The target was a head-tail adaptor protein from an unclassified member of the Caudoviricetes.

Target sequence: MIDVAEAIDEEAVQVAWRTFAADTYSHGNLVPGAATPSTLWAMIQPASGRTMSDVPEGLRVEVALVGWSRTSVAVDNEIDYGGETYRVGWVKPWPMGNYTKFAMMKKVAA

Starting minibinder sequence: SKKEEKILEKIIDLVAELMVLEIKGLSEEKAKKMAKEGVASFPSLEEIIKGLKEEIEDAKSSDYSEEDKKIIEKLEKRLEELKKL

Backbone model:
Amino acid sequence: MIDVAEAIDEEAVQVAWRTFAADTYSHGNLVPGAATPSTLWAMIQPASGRTMSDVPEGLRVEVALVGWSRTSVAVDNEIDYGGETYRVGWVKPWPMGNYTKFAMMKKVAA
Amino acid sequence: SKKEEKILEKIIDLVAELMVLEIKGLSEEKAKKMAKEGVASFPSLEEIIKGLKEEIEDAKSSDYSEEDKKIIEKLEKRLEELKKL
């Protein structure tokens, strides 16, 4: 039990989270950036209703989940949730509320 | 000052109410705790007010329902009244 968790953390779940180094080139070939696995505490909800109100209109069709975390999540990070892998497509930091909101879409299978 | 402290407490309430609107199921008590922690990172009351005004303007331009837009407008009016103090 993580009962020292802050207000978001009382509703939060711990999930696998991956950040990525920048891509590079070696001998003219693209070398994808290395993944760094870690864990993230986040509140995660279905992409619906009021949670989508500030998500850019062009992204809404693809967004499956919305999350909030005290950790600074970035675009193109990956998160595992409910047995699926998602890619973060949009973030909105709000320091005044002590969180970052993010929207993520299911990563294409394979 | 005590005047600034009272204004800050009311602004924390406004921040918390906006958070409750945006995050389904977040309790007002938890939102106030988060807002207290968040505003503490700002250098001054003036910067906190500026930040809240910017977030309210963003919310007004977002795709909220008419019912939720009325809530946002009430928050805006409360902020403007606090700025006159």

All structures and effects described here were computed, and none was measured experimentally.

Trial 1 introduced E22Q into the starting binder, with no appreciable change in predicted affinity. In helix 1, E22 had hydrogen-bonded to target Y99 while lying near the like-charged target D54. The neutral Q22 avoided that repulsion but gave up the hydrogen bond, resting against target W94 instead. These changes may have offset each other, and the starting design remained the incumbent.

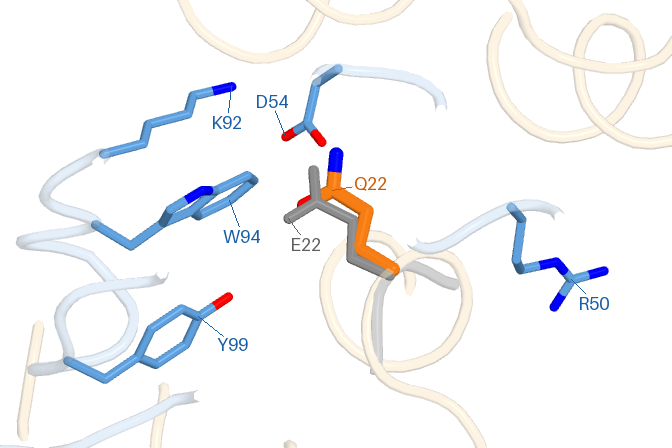
E22Q with target D54, W94 and Y99 among the residues drawn; in the close-ups, the old side chain is gray, the new one orange and target residues blue. In every panel, a dashed line is a polar contact in that particular model; the description keeps to bonds found in a majority of the models.

In trial 2, D63N scored level with the incumbent. The binder's loop residue D63 had formed a salt bridge with target R60 and backbone hydrogen bonds with target S53. N63 lost the salt bridge but preserved the hydrogen bonds and packed against both residues, suggesting that the charge was dispensable. The edit was not kept.

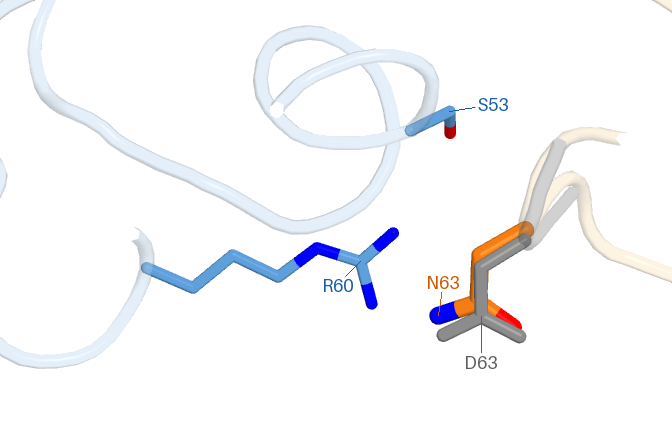
D63N, shown with target S53 and R60.

Trial 3 made the edit M19I, which was predicted to stabilize the complex. From helix 1, M19 had reached target W94, G97 and Y99, whereas I19 contacted only W94 and G97. Nearby, binder E22 gained a hydrogen bond and packing with target W68. The shorter, less flexible isoleucine may have let this part of the helix sit more favorably against the target. The variant became the incumbent.

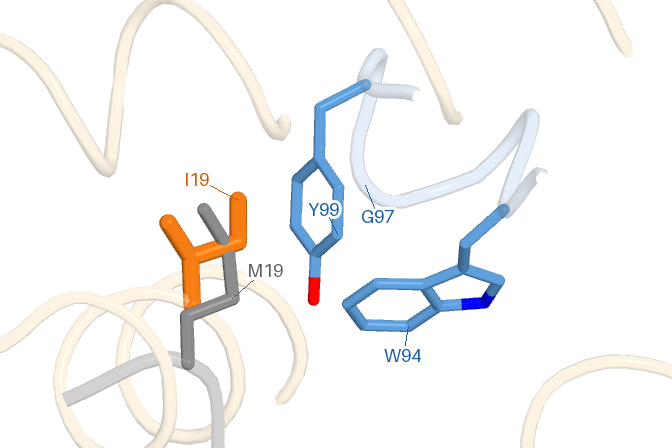
M19I, shown with target W94, G97 and Y99.

The edit in trial 4, E37K, was expected to reduce affinity. In binder helix 2, E37 had made a salt bridge with target R70 and a hydrogen bond with target N98. Lysine lost both and placed a positive charge beside the arginine. Exchanging attraction for repulsion probably accounted for the decline, and E37 was retained.

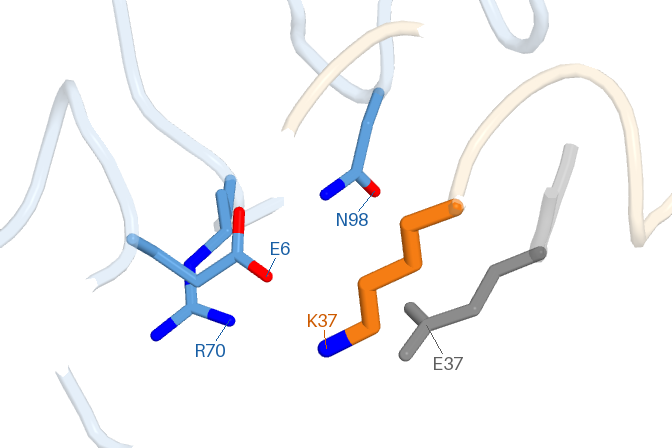
E37K, shown with target E6, R70 and N98.

With L26H in trial 5, predicted affinity decreased sharply. L26, in the loop after binder helix 1, had only grazed target E11 and M43. H26 hydrogen-bonded to E11 and packed against M43, while binder K24, M34 and D63 lost packing contacts elsewhere. A polar ring may have been costly to accommodate here, although the contacts did not readily explain so large a decline. The edit was discarded.

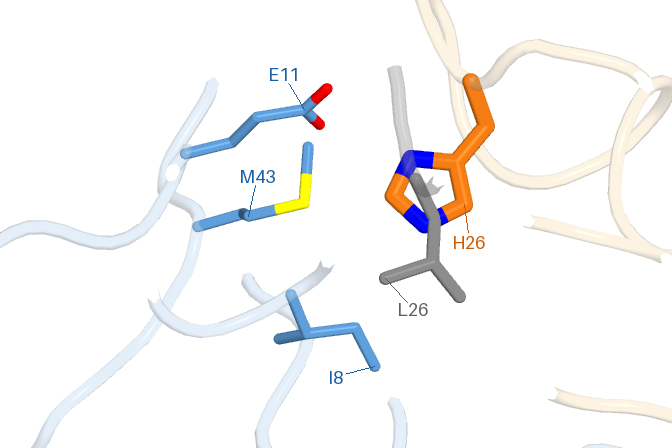
L26H, shown with target I8, E11 and M43.

Trial 6 tested K24P, which outperformed the incumbent in silico. In the same binder loop, K24 had lain against target R50, bringing positive charges together. P24 preserved the backbone hydrogen bond to target Q45 and packed against target Q45, T51 and W68, while binder L21 and Y64 gained contact with R50. Charge relief, the fit of the compact ring and a stiffer loop could each have contributed. K24P was carried forward alongside M19I.

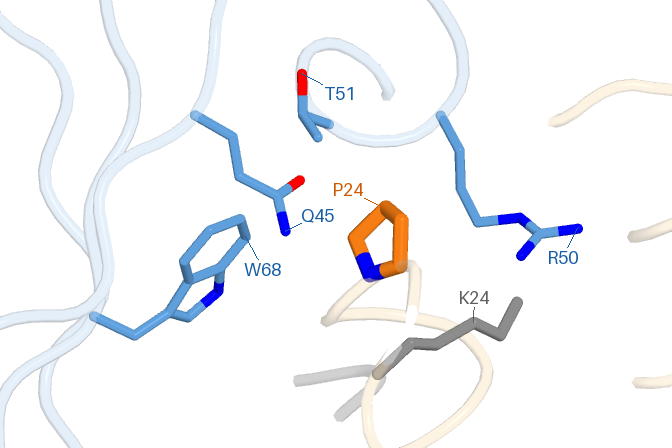
K24P, shown with target Q45, R50, T51 and W68.

In trial 7, A35I was predicted to destabilize the complex substantially. A35 in binder helix 2 had made only marginal contact with target M96, and isoleucine merely brushed M96 and G97. Meanwhile, binder V15 lost its packing on target W94, I19 on target G97 and E22 on target Y99. The larger, branched side chain may have disturbed the seating of helix 1 while offering little in return. Alanine was retained.

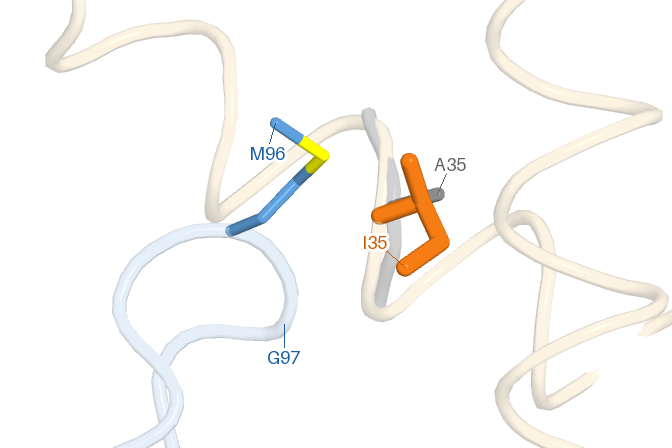
A35I, shown with target M96 and G97.

G38W, the edit in trial 8, scored far below the incumbent. G38 in binder helix 2 had lain at the edge of contact with target P95, M96 and N98. The variant could not be placed on the target with confidence, so its contacts could not be assigned. Glycine probably allowed a close approach that left no room for an indole ring. The incumbent was unchanged.

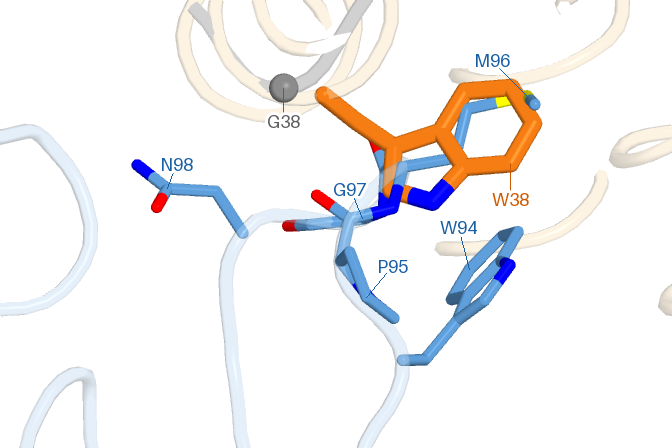
G38W, laid onto the earlier design's pose and shown with target W94, P95, M96, G97 and N98.

Trial 9 introduced E22D, and predicted affinity increased. In the incumbent, binder E22 had packed against target Y99 and K101 and formed a salt bridge with the latter. D22 kept the K101 interactions and added hydrogen bonds to target W68 and Y99, although it too lay near target D54. Shortening the side chain by a methylene appeared to position the carboxylate better among these hydrogen-bond donors. E22D joined M19I and K24P in the incumbent.

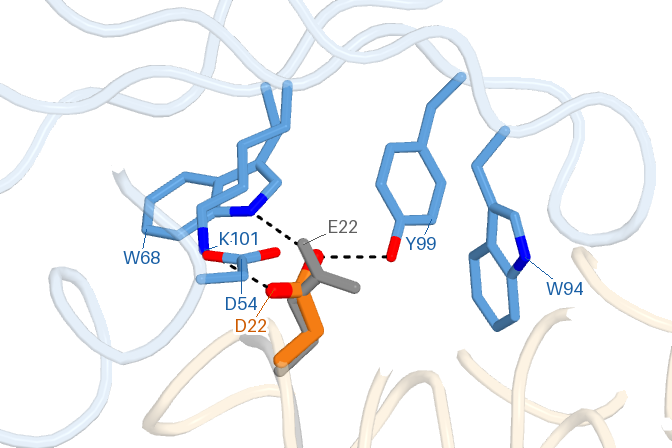
E22D, shown with target D54, W68, W94, Y99 and K101.

In trial 10, V39I left predicted affinity essentially unchanged. Both valine and isoleucine at this position in binder helix 2 made only glancing contact with target M96. The added carbon thus found no substantial new surface, and slight losses of packing around binder I19, P24 and L26 had no evident cost. V39 was retained.

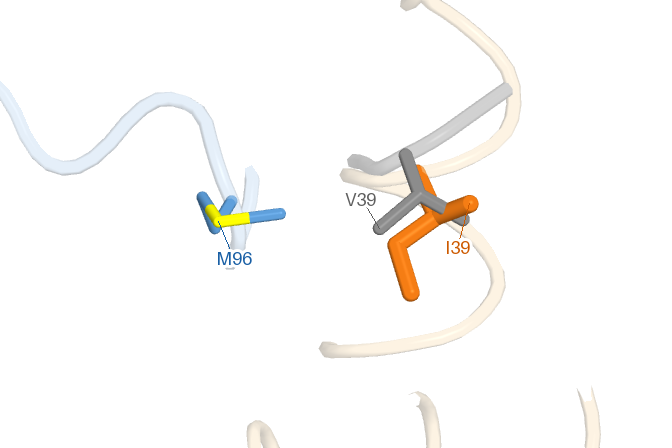
V39I, shown with target M96.

Trial 11 examined F42Y, which performed comparably to the incumbent in silico. The binder's loop residue F42 had rested on target P95 and M96. Y42 kept the M96 contact but not that with P95, and its hydroxyl gained no hydrogen bond to the target. Either aromatic ring seemed adequate for covering the methionine, and the edit was not adopted.

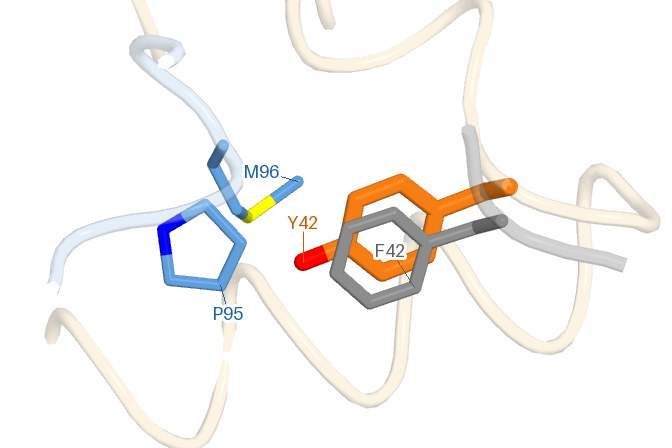
F42Y, shown with target P95 and M96.

For V20A in trial 12, no clear effect on complex stability was predicted. V20 in binder helix 1 had scarcely reached target R50, and A20 made no persistent contact with the target. The valine probably contributed little to the interface, unlike its neighbor I19. The incumbent was retained.

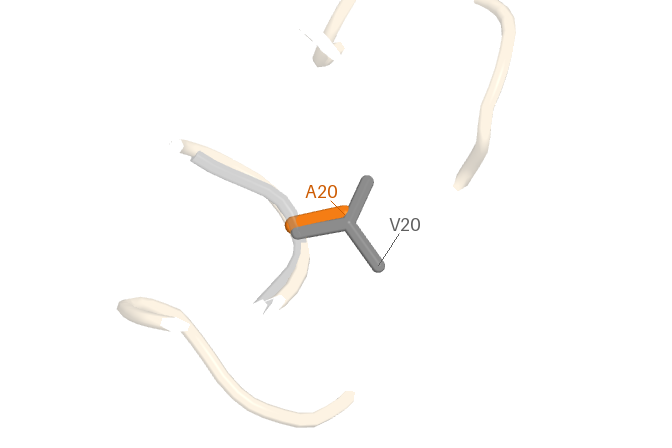
V20A, with no target residue near enough to be drawn.

Trial 13 applied the reversion I19M, which was expected to reduce affinity markedly. Binder I19 now packed against target G97 and Y99, and methionine added target W94 to these. However, binder P24 lost its backbone hydrogen bond to target Q45, and binder L26 lost contact with target M43. As in trial 3, the longer side chain touched more residues yet fared worse, possibly because it shifted the end of helix 1 and the adjoining loop. I19 was kept.

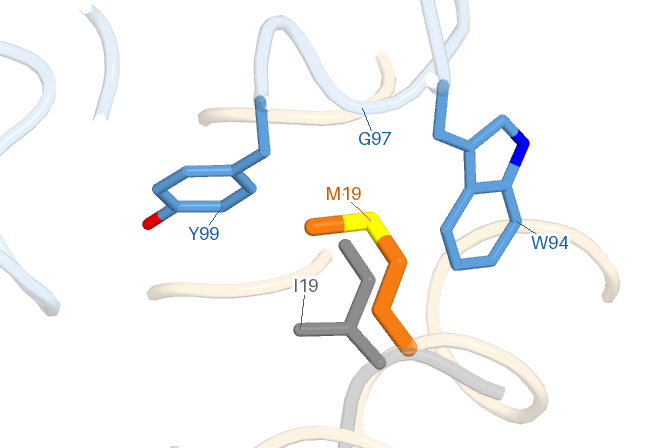
I19M, shown with target W94, G97 and Y99.

In trial 14, E28K scored about the same as the incumbent. Neither glutamate nor lysine at this position in binder helix 2 contacted the target consistently. In contrast to position 37, the charge reversal had no target partner to act on, which probably explained the tolerance. The edit was not carried forward.

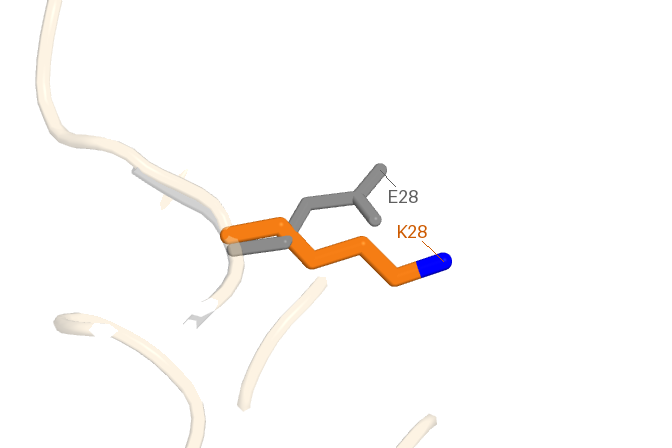
E28K, with no target residue near enough to be drawn.

The D22V variant of trial 15 underperformed the incumbent in silico. Valine at binder position 22 packed against target W94 and Y99 and removed the repulsion with target D54. It also forfeited the hydrogen bonds to target W68 and Y99 and the salt bridge with target K101. Despite the aromatic surroundings, nonpolar packing apparently could not replace a well-placed carboxylate, and D22 was retained.

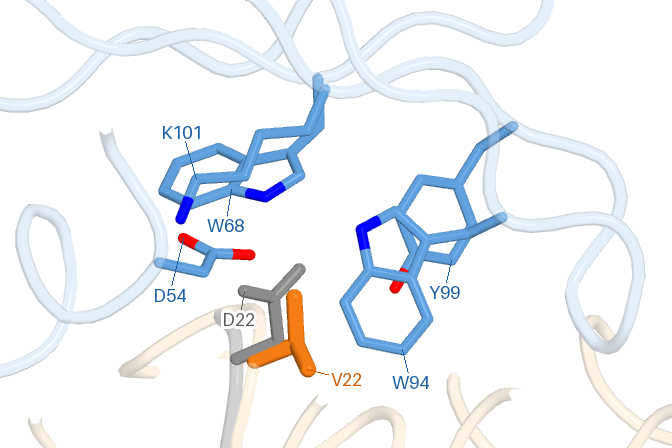
D22V, shown with target D54, W68, W94, Y99 and K101.

Trial 16 introduced L52M, and predicted affinity held steady. L52 in binder helix 3 had packed against target M96, which M52 touched only lightly. The looser contact may have been tolerated because other binder residues, including F42, also covered M96. Leucine remained in the incumbent.

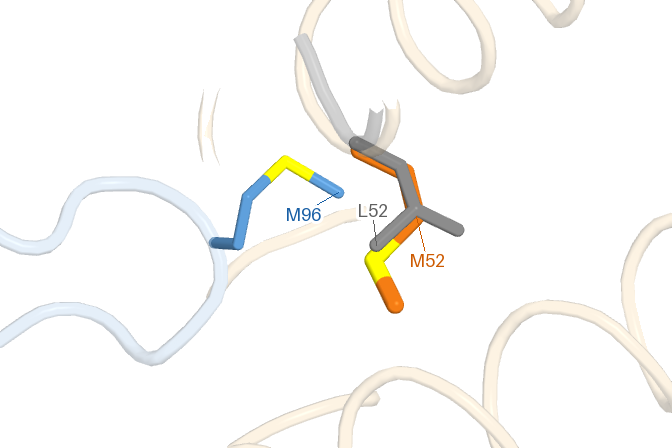
L52M, shown with target M96.

In trial 17, Y64T scored on a par with the incumbent. The binder's loop residue Y64 had packed against target R50 and S53, whereas the smaller threonine only skimmed S53. Elsewhere, binder V15 and V39 gained packing on target W94 and M96, respectively, and binder E37 regained its hydrogen bond to target N98. Either these gains compensated or the ring had contributed little. The edit was not kept.

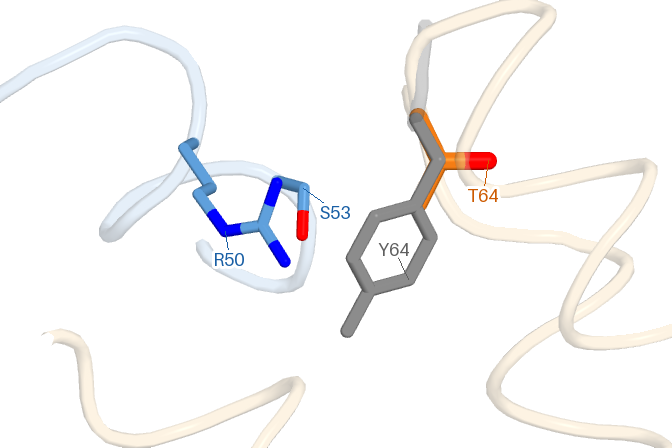
Y64T, shown with target R50 and S53.

L21N, tested in trial 18, was predicted to destabilize the complex. L21 in binder helix 1 had packed against target R50, and N21 replaced this contact with a backbone hydrogen bond. Binder P24 also lost its hydrogen bond to target Q45. Because the L21 contact had disappeared without an overall penalty in trials 3 and 17, the decline may instead have reflected asparagine's low helix propensity and a disturbance of the following loop. L21 was retained.

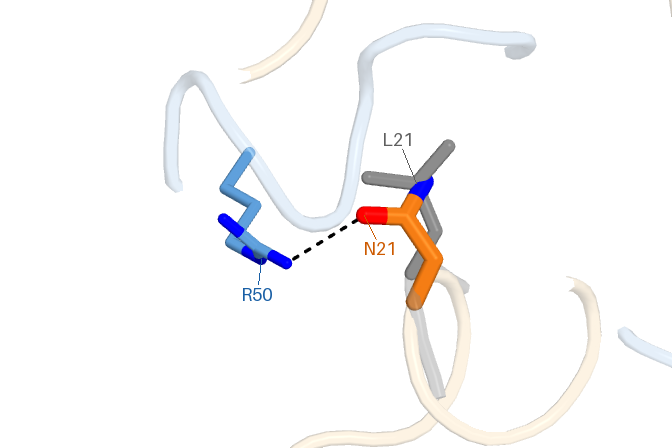
L21N, shown with target R50.

Trial 19 made the edit P24F, which scored below the incumbent. Phenylalanine preserved the binder's backbone hydrogen bond to target Q45, but it lay against target R50, as lysine had, and lost proline's packing on target Q45, T51 and W68. Binder L21 also lost contact with R50. Since F24 was uncharged, the result suggested that proline's shape or rigidity mattered in addition to any charge relief. P24 was kept.

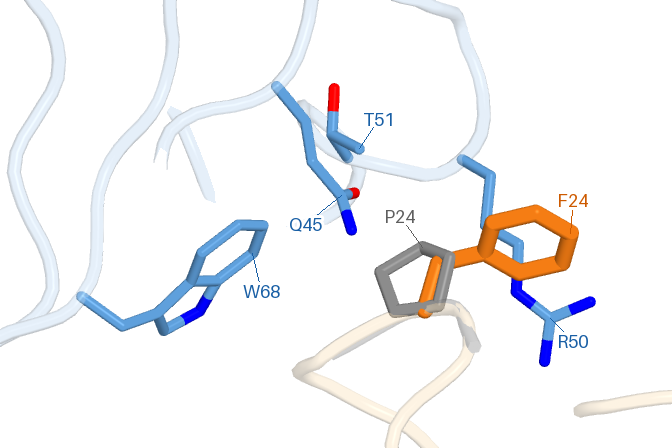
P24F, shown with target Q45, R50, T51 and W68.

The best design overall was the incumbent established in trial 9, carrying M19I, E22D and K24P. It scored far above the starting design, and its interface was modelled with confidence.

Final minibinder sequence: SKKEEKILEKIIDLVAELIVLDIPGLSEEKAKKMAKEGVASFPSLEEIIKGLKEEIEDAKSSDYSEEDKKIIEKLEKRLEELKKL

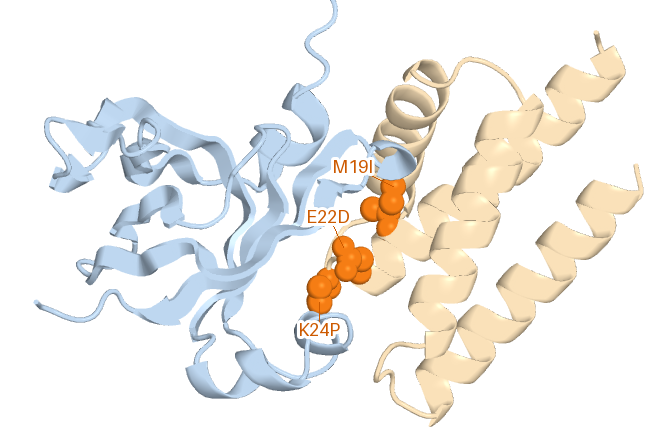
The whole final complex, with the target in pale blue, the binder in pale orange and side chains that differ from the start as orange spheres.

Taken together, the predictions favored a close fit between the end of binder helix 1, its adjoining loop and the target surface around W68 and Y99. They favored isoleucine over methionine at binder position 19, against target G97 and Y99, and a short carboxylate at 22, engaging target W68, Y99 and K101. At 24 they favored a compact proline against target Q45, T51 and W68. Leucine was preferred to the polar residues tried at 21 and 26, and glutamate to lysine at 37, opposite target R70. Binder I23 packed against target M43, W68 and Y99 but was never varied.

Around target M96, the predictions accepted conservative hydrophobic or aromatic exchanges at binder positions 39, 42 and 52, but favored keeping 35 and 38 small. The edits tried at 20, 28, 63 and 64 made little difference. The changes to avoid were added bulk facing target P95 to N98, positive charge beside target R70 and possibly R50, and loss of the aspartate's polar network at binder position 22. For this target, the predictions favored side chains of the right length and shape over those that simply touched more of its surface.